# Designing a minibinder against an archaeal metal-dependent transcriptional regulator

The target is a metal-dependent transcriptional regulator from a Thermoproteota archaeon.

Target sequence: MITRAMEDYLETIYWLSKEKGSAKVSDISQTMGVRLPSVSEMMKRLKDKGLVEYEPYGEVTLTEKGREVAMRIAARHELLASFFMALGVEKKIALEDACKVEHDLHPDTLKRLRTFIKFVAERSMFSKFSEYVSEEEEG

Starting binder: DDDDDDEEDVRITANFIVKVVVTDFYYELEESPSKESIRKEAEKSLKRIFPDEDKVEIAMRVVDDFLNQ

Folding the sequences together gives this model.
């Protein structure tokens, strides 16, 4: 069974690999705010499940199975973060809040939110919302 | 000026539509999509949203950029 904690690690490895070309244990530790021994222990567990390849002093890489899990998590996370940024939320905060929403909201709520995002995007309402906020702040 | 606003809105819509499509594959269809299947479903949706072929072309550039990142 893949736990929520395992999913968070897999997504972090995925993004570090895309941004930096590699995912080092130290980078994972810094990104997630987790102590190095705990990261190393999780890498062993992920390796045992066939989700990563990991060697001491080496880089962590996703297996095909691990990449699939990571991409699934990243897809919903990225959609939610994009939505928050379209509302005017700063990127770092949007990414943090997307993670919280994904973990804490009921799947039905997330499904309806996804439908709402589609509805708003199709009608070009994000730019109109930005104008509305600007007017409120001036007046 | 109006044309510039239209293109920006098309790009915003395309960016959200492709992400919704990917998410639907994983969470509604419970399957791992290929880039080709994502592109096909996004194009189908964007053609419904934008009847103008010029707008669909702009939108599909956004989709292709997303898939190649």

All structures and outcomes here are computed predictions, and none has been tested at the bench.

## Helix 1 and the edges of the site

The first step makes D9E and D24E, and binding to the target probably deteriorates sharply. Both mutations lengthen an acidic side chain on binder helix 1. Glu9 still meets target Ser124 and Ser127, but Glu24 shifts its salt bridge from target Arg114 to Lys118, so conserving the charge does not conserve the partner. The starting design remains the parent sequence, the best so far and the basis for the next step.

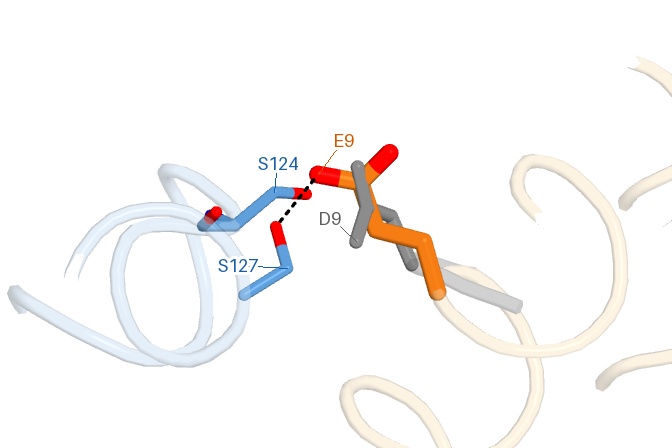
D9E beside target Ser124 and Ser127, with the old side chain gray, the new one orange and target residues blue. Here and below, any dashes link polar atoms that lie close in one sampled model; some don't hold up in repeat predictions, and the text doesn't count them.

Modelling D9E with F66Y suggests poorer binding. Binder Glu9 adds a hydrogen bond to target Ser124, and Tyr66 on helix 3 makes one to target Glu78, which phenylalanine only grazed. However, binder Tyr27 loses its hold on target Arg72, which may outweigh those gains.

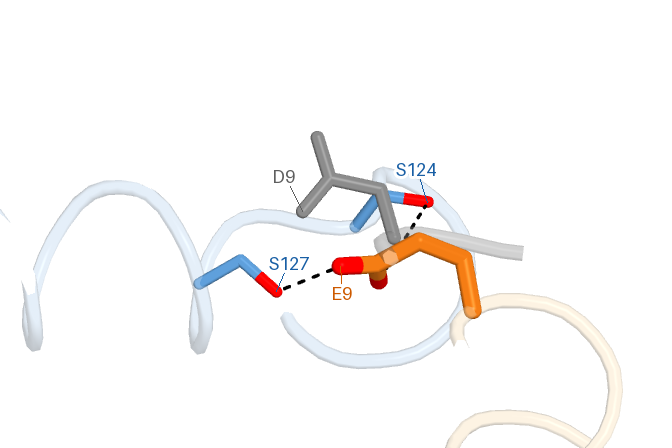
D9E with target Ser124 and Ser127.

After P33A and Q69N, predicted binding falls far below that of the parent sequence. Both are binder loop positions: residue 33 has no stable target contact in either form, and residue 69 only skims the surface. Their own contacts do not explain the drop, although binder Tyr26 also slips off target Ala75.

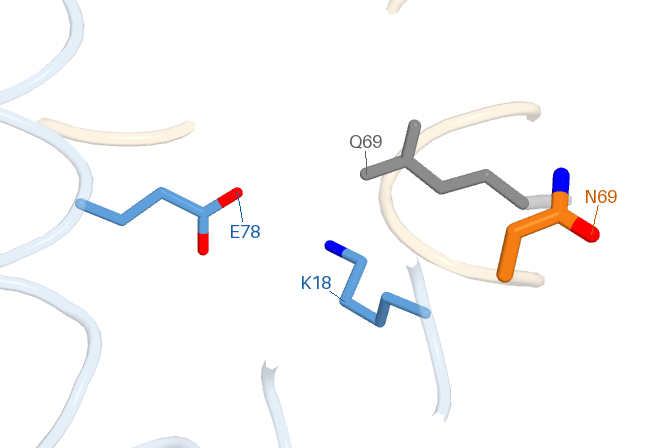
Q69N with target Lys18 and Glu78.

Against the parent sequence, D9E with S32V loses on predicted affinity. Binder Glu9 lacks the hydrogen bond that Asp9 made to target Ser127. In the binder loop, Val32 stays against target Glu68 but, having no hydroxyl, can hydrogen bond only through its backbone. Either change could contribute.

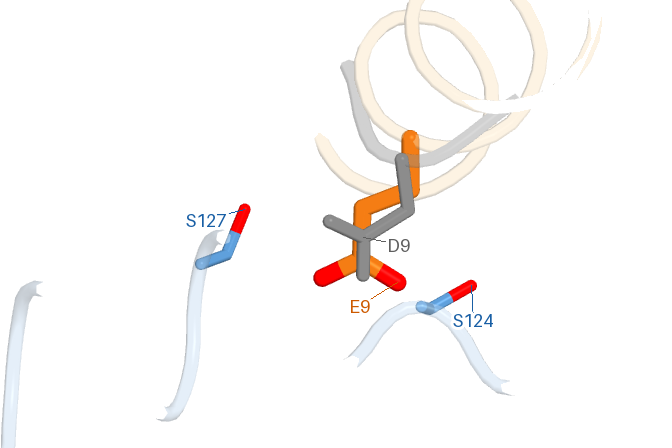
D9E near target Ser124 and Ser127.

## The middle of helix 1 and its neighbours

With F16L and R61E, binding probably weakens. Binder Phe16 fills a largely hydrophobic patch on the target. The smaller leucine keeps target Ser82, Phe83, Ala121 and Phe126 but no longer reaches Leu79, Ala86 or Ile117. Binder position 61, on helix 3, has no lasting target contact, though reversing its charge could matter indirectly.

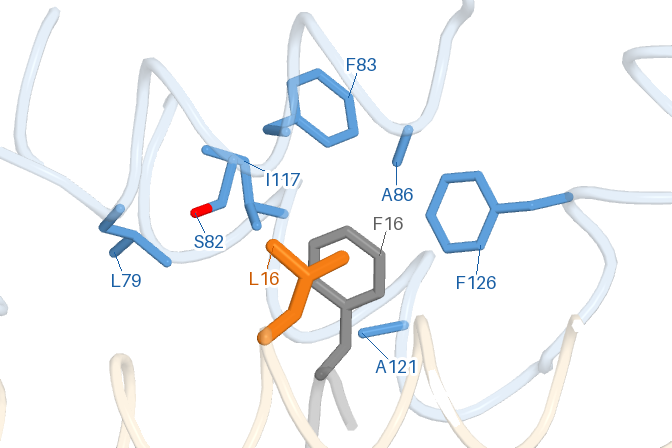
F16L among target Leu79, Ser82, Phe83, Ala86, Ile117, Ala121 and Phe126.

The calculation for D24E with R48L suggests much poorer binding. Leucine on binder helix 2 removes a positive charge near target Lys118, which looks sensible in isolation. Yet binder Glu24 again pairs with Lys118 instead of target Arg114, and binder Glu28 loses its salt bridge to target Lys111. The shorter aspartate may suit this charged cluster better.

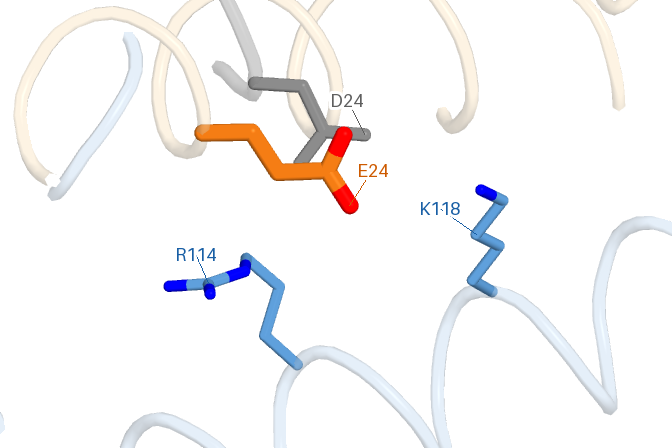
D24E with target Arg114 and Lys118.

Per the model, I17R with Y26P sends binding steeply downward. No reliable bound arrangement emerges, so there are no new contacts to read. In the parent sequence, Ile17 leans on target Lys118, and Tyr26 covers target Met71, Arg72 and Ala75. Proline removes that ring and a backbone hydrogen bond donor, plausibly distorting helix 1, but the arginine may share the blame.

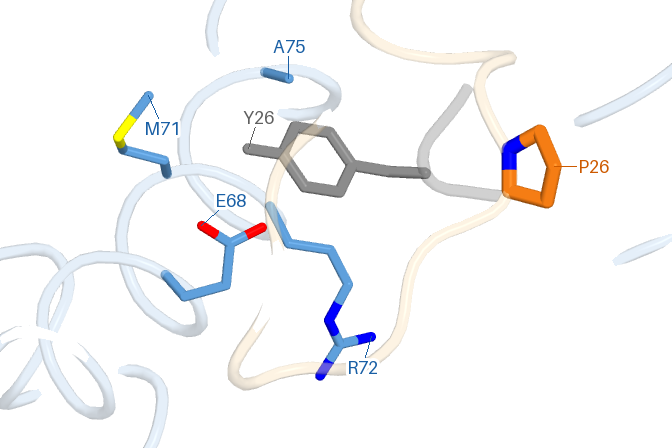
Y26P laid onto the earlier design's pose, with target Glu68, Met71, Arg72 and Ala75.

The F16L and V22K variant beats the parent sequence on predicted affinity. Binder Leu16 has the same reduced footprint as before. Where Val22 hardly reached target Ala75, Lys22 rests against it and forms a salt bridge with target Glu78. Binder Asp9 also gains hydrogen bonds to the backbone of target Phe126 and Ser127. Since F16L fares worse alongside R61E, the lysine is a plausible source of the gain, though neither mutation is tested alone. Both enter the parent sequence.

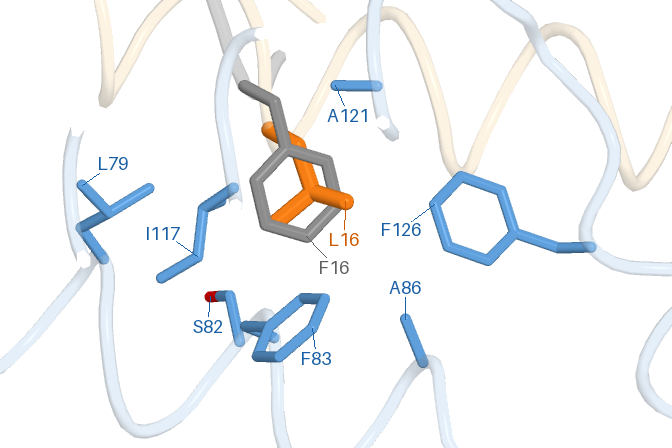
F16L with target Leu79, Ser82, Phe83, Ala86, Ile117, Ala121 and Phe126.

For K22F with E28I, binding probably deteriorates severely. Binder Phe22 still touches target Ala75 but cannot form a salt bridge with Glu78, while binder Ile28 gives up the one to target Arg114. These charged target residues appear to want opposite charges more than hydrophobic bulk.

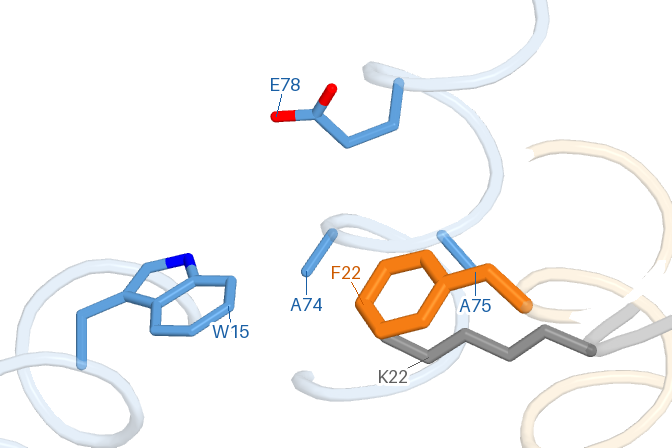
K22F with target Trp15, Ala74, Ala75 and Glu78.

## Around target Ser124 and Phe126

Modelling D9P with F50Y points to weaker binding. Tyr50, in a binder loop, hydrogen bonds to target Ser124 where phenylalanine simply rested against it. Binder Pro9 stays beside target Ser127 but loses the aspartate's hydrogen bonds to Phe126 and Ser127, a loss the new hydroxyl may not repay.

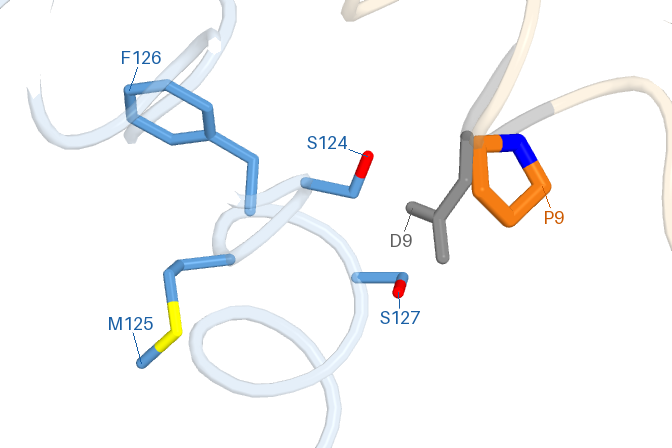
D9P with target Ser124, Met125, Phe126 and Ser127.

With D9E and F66Y on the current parent sequence, predicted binding moves upward. The longer binder Glu9 reaches the backbone of target Met125 as well as Phe126 and Ser127. Binder Tyr66 keeps its ring against target Glu78 and adds a hydrogen bond, while binder Leu16 and Val20 both pick up target Ile117.

Both mutations are carried forward. The same pair does worse in the starting design, so its predicted value depends on the background supplied by F16L and V22K.

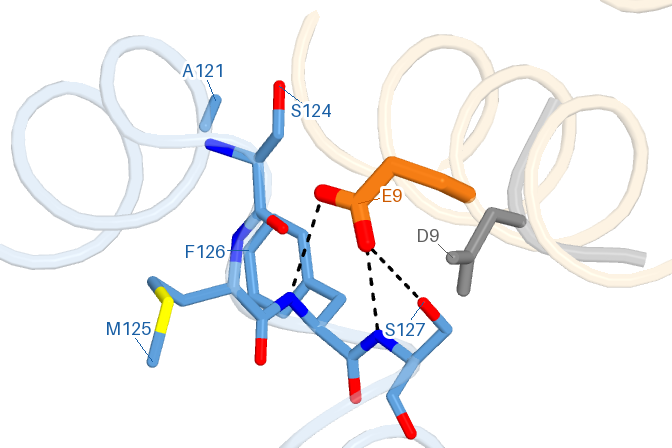
D9E with target Ala121, Ser124, Met125, Phe126 and Ser127.

Against this new parent sequence, D5E with L16Y loses heavily on predicted affinity. Binder residue 5 gives up only a marginal contact with target Ser127. Binder Tyr16 hydrogen bonds to the backbone of target Ser82 but leaves Phe83, and binder Glu9 lets go of the target backbone at Met125 and Phe126. A larger, more polar residue at 16 may disturb the fit nearby.

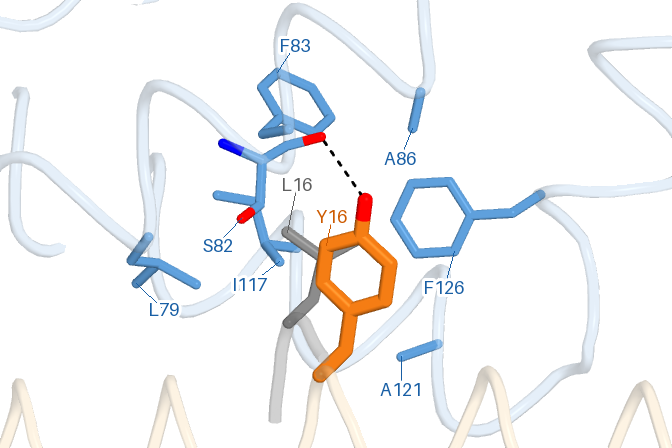
L16Y with target residues including Ser82, Phe83, Ile117 and Phe126.

For N15Q with L16F, binding is expected to deteriorate markedly. Binder Gln15 loses the hydrogen bond Asn15 made to target Ser82. The restored Phe16 adds target Ala86 and Ala121 to its contacts, yet binder Glu9 loses the same backbone bonds as in the previous step. That repetition hints that an aromatic ring at 16 interferes with Glu9, although N15Q could also be costly.

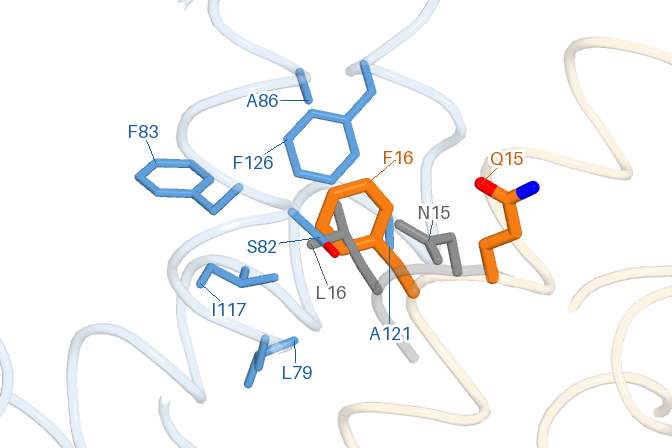
L16F and N15Q with target residues including Ser82, Phe83, Ala86 and Phe126.

## Between target Glu78 and Arg114

Evaluating K19R with D24L suggests far poorer binding. Binder Arg19 reproduces the lysine's contacts with target Glu78, Leu79 and Ser82, although binder Asn15 loses its bond to that serine. Binder Leu24 forfeits the salt bridge to target Arg114 and finds no replacement. That is the more obvious suspect, but the step does not separate the mutations.

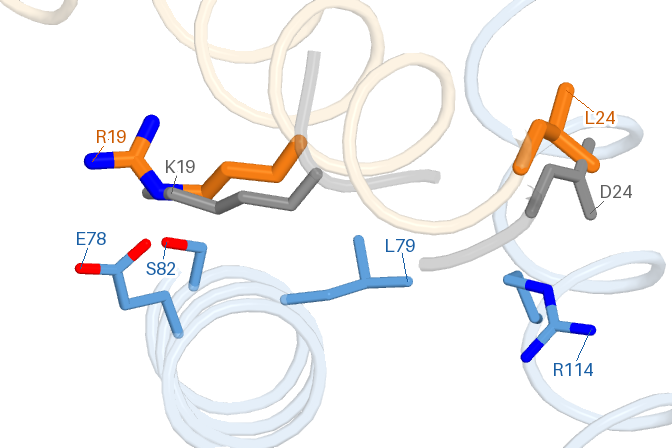
K19R and D24L with target Glu78, Leu79, Ser82 and Arg114.

Per the model, binding moves downward after I12T and K19L. Binder Thr12 still meets target Phe126, with a smaller, more polar side chain. Binder Leu19 lies against target Glu78 and Leu79 as lysine did, but cannot hydrogen bond to Ser82. Either the lost amine or the reduced hydrophobic surface could account for the decline.

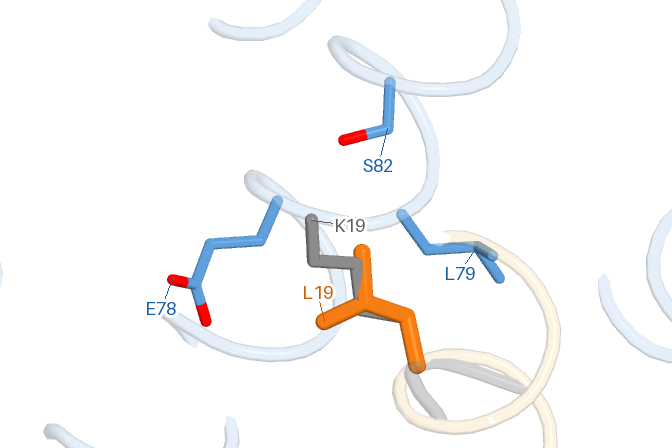
K19L with target Glu78, Leu79 and Ser82.

The Y26F and Y27V variant trails the parent sequence on computed affinity. Binder Phe26 retains target Met71 and Arg72 but loses Ala75. Binder Val27 keeps only target Arg76, whereas tyrosine also reached Leu110 and Arg72 and hydrogen bonded to the latter's backbone. This end of helix 1 seems to benefit from tyrosine's reach and polar tip.

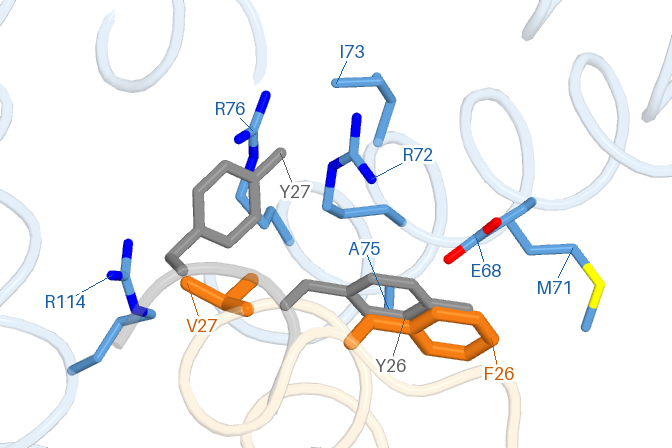
Y26F and Y27V with target residues including Met71, Arg72, Ala75 and Arg76.

## From target Arg114 to Ser127

With E9A and D24R, binding probably becomes much weaker. Binder Ala9 has no carboxylate to accept hydrogen bonds from the target backbone between Met125 and Ser127. Binder Arg24 puts a positive charge where aspartate paired with target Arg114, and now scarcely contacts it. Polar anchors at separate points on helix 1 disappear together.

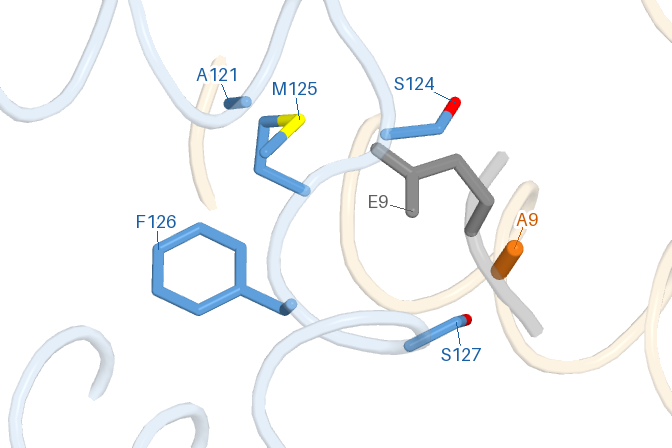
E9A with target Ala121, Ser124, Met125, Phe126 and Ser127.

The prediction for E9S with T23D suggests poorer binding. Binder Asp23 gains salt bridges to target Arg76 and Arg114, keeping threonine's contact with Leu79 but not Ala75. The short binder Ser9 hydrogen bonds only to the backbone of target Ser127, and binder Leu16 and Val20 both leave target Ile117. The added charge pairs apparently fail to cover those losses.

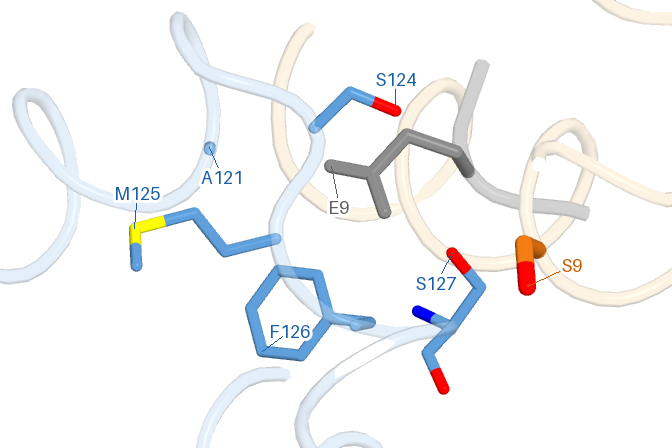
E9S with target Ala121, Ser124, Met125, Phe126 and Ser127.

After I17R and I49K, modelled binding drops far below that of the parent sequence. Binder Arg17 hydrogen bonds to the backbone of target Ala121 and Glu122, where Ile17 made little contact at all. On helix 2, however, Lys49 loses the isoleucine's snug fit against those same residues. Bringing two positive charges into a formerly hydrophobic spot may cost more than the new bonds return.

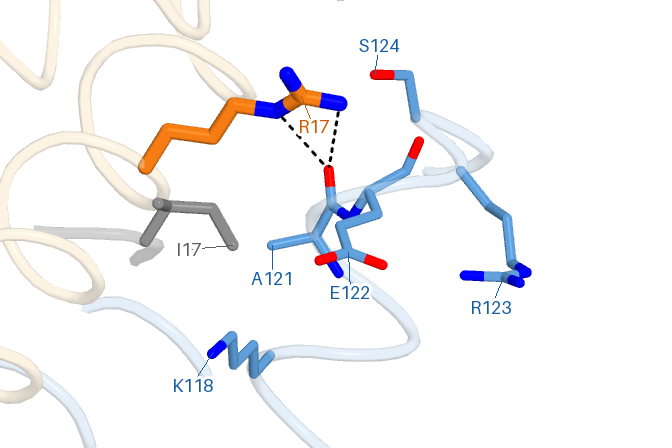
I17R with target Lys118, Ala121, Glu122, Arg123 and Ser124.

## The whole interface

The best design overall carries D9E, F16L, V22K and F66Y. It is predicted to bind better than the start, with a confidently modelled interface.

Final binder: DDDDDDEEEVRITANLIVKVVKTDFYYELEESPSKESIRKEAEKSLKRIFPDEDKVEIAMRVVDDYLNQ

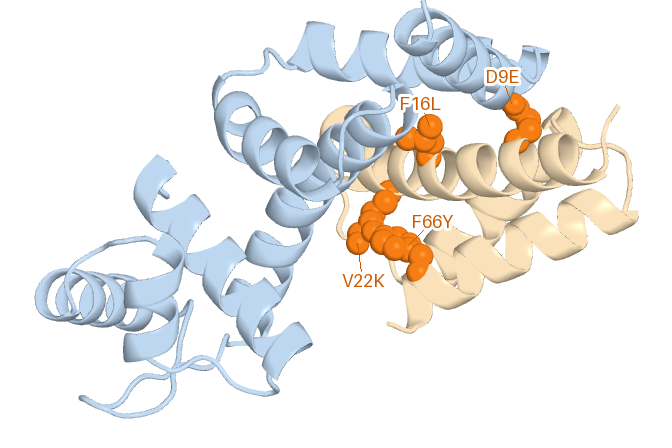
The final complex, with the target pale blue, the binder pale orange and side chains that differ from the start as orange spheres.

The predictions favor a binder whose first helix carries most of the interface, with a hydrophobic centre of moderate size. Binder Ile12, Leu16 and Val20 together cover target Phe83, Ile117 and Phe126, supported by binder Ile49 against target Ala121 and Glu122. Farther along, binder Tyr26 and Tyr27 spread over target Met71, Arg72 and Arg76.

Around that centre, they favor polar side chains of matching length and charge. Binder Glu9 takes the target backbone from Met125 to Ser127, provided the background suits it, as it does with Leu16 and Lys22. Binder Asn15 and Lys19 hydrogen bond to target Ser82, Lys22 and Tyr66 engage target Glu78, and Asp24 and Glu28 pair with target Arg114.

Because the mutations come in pairs, advice on single positions is inference. With that caution, the predictions argue against replacing binder Asp24, even with glutamate, putting an aromatic ring at 16 once Glu9 is seated, or shortening Glu9. They also disfavor hydrophobic replacements for the charges at 19, 22 and 28, positive charges at 17 and 49 together, and proline in helix 1.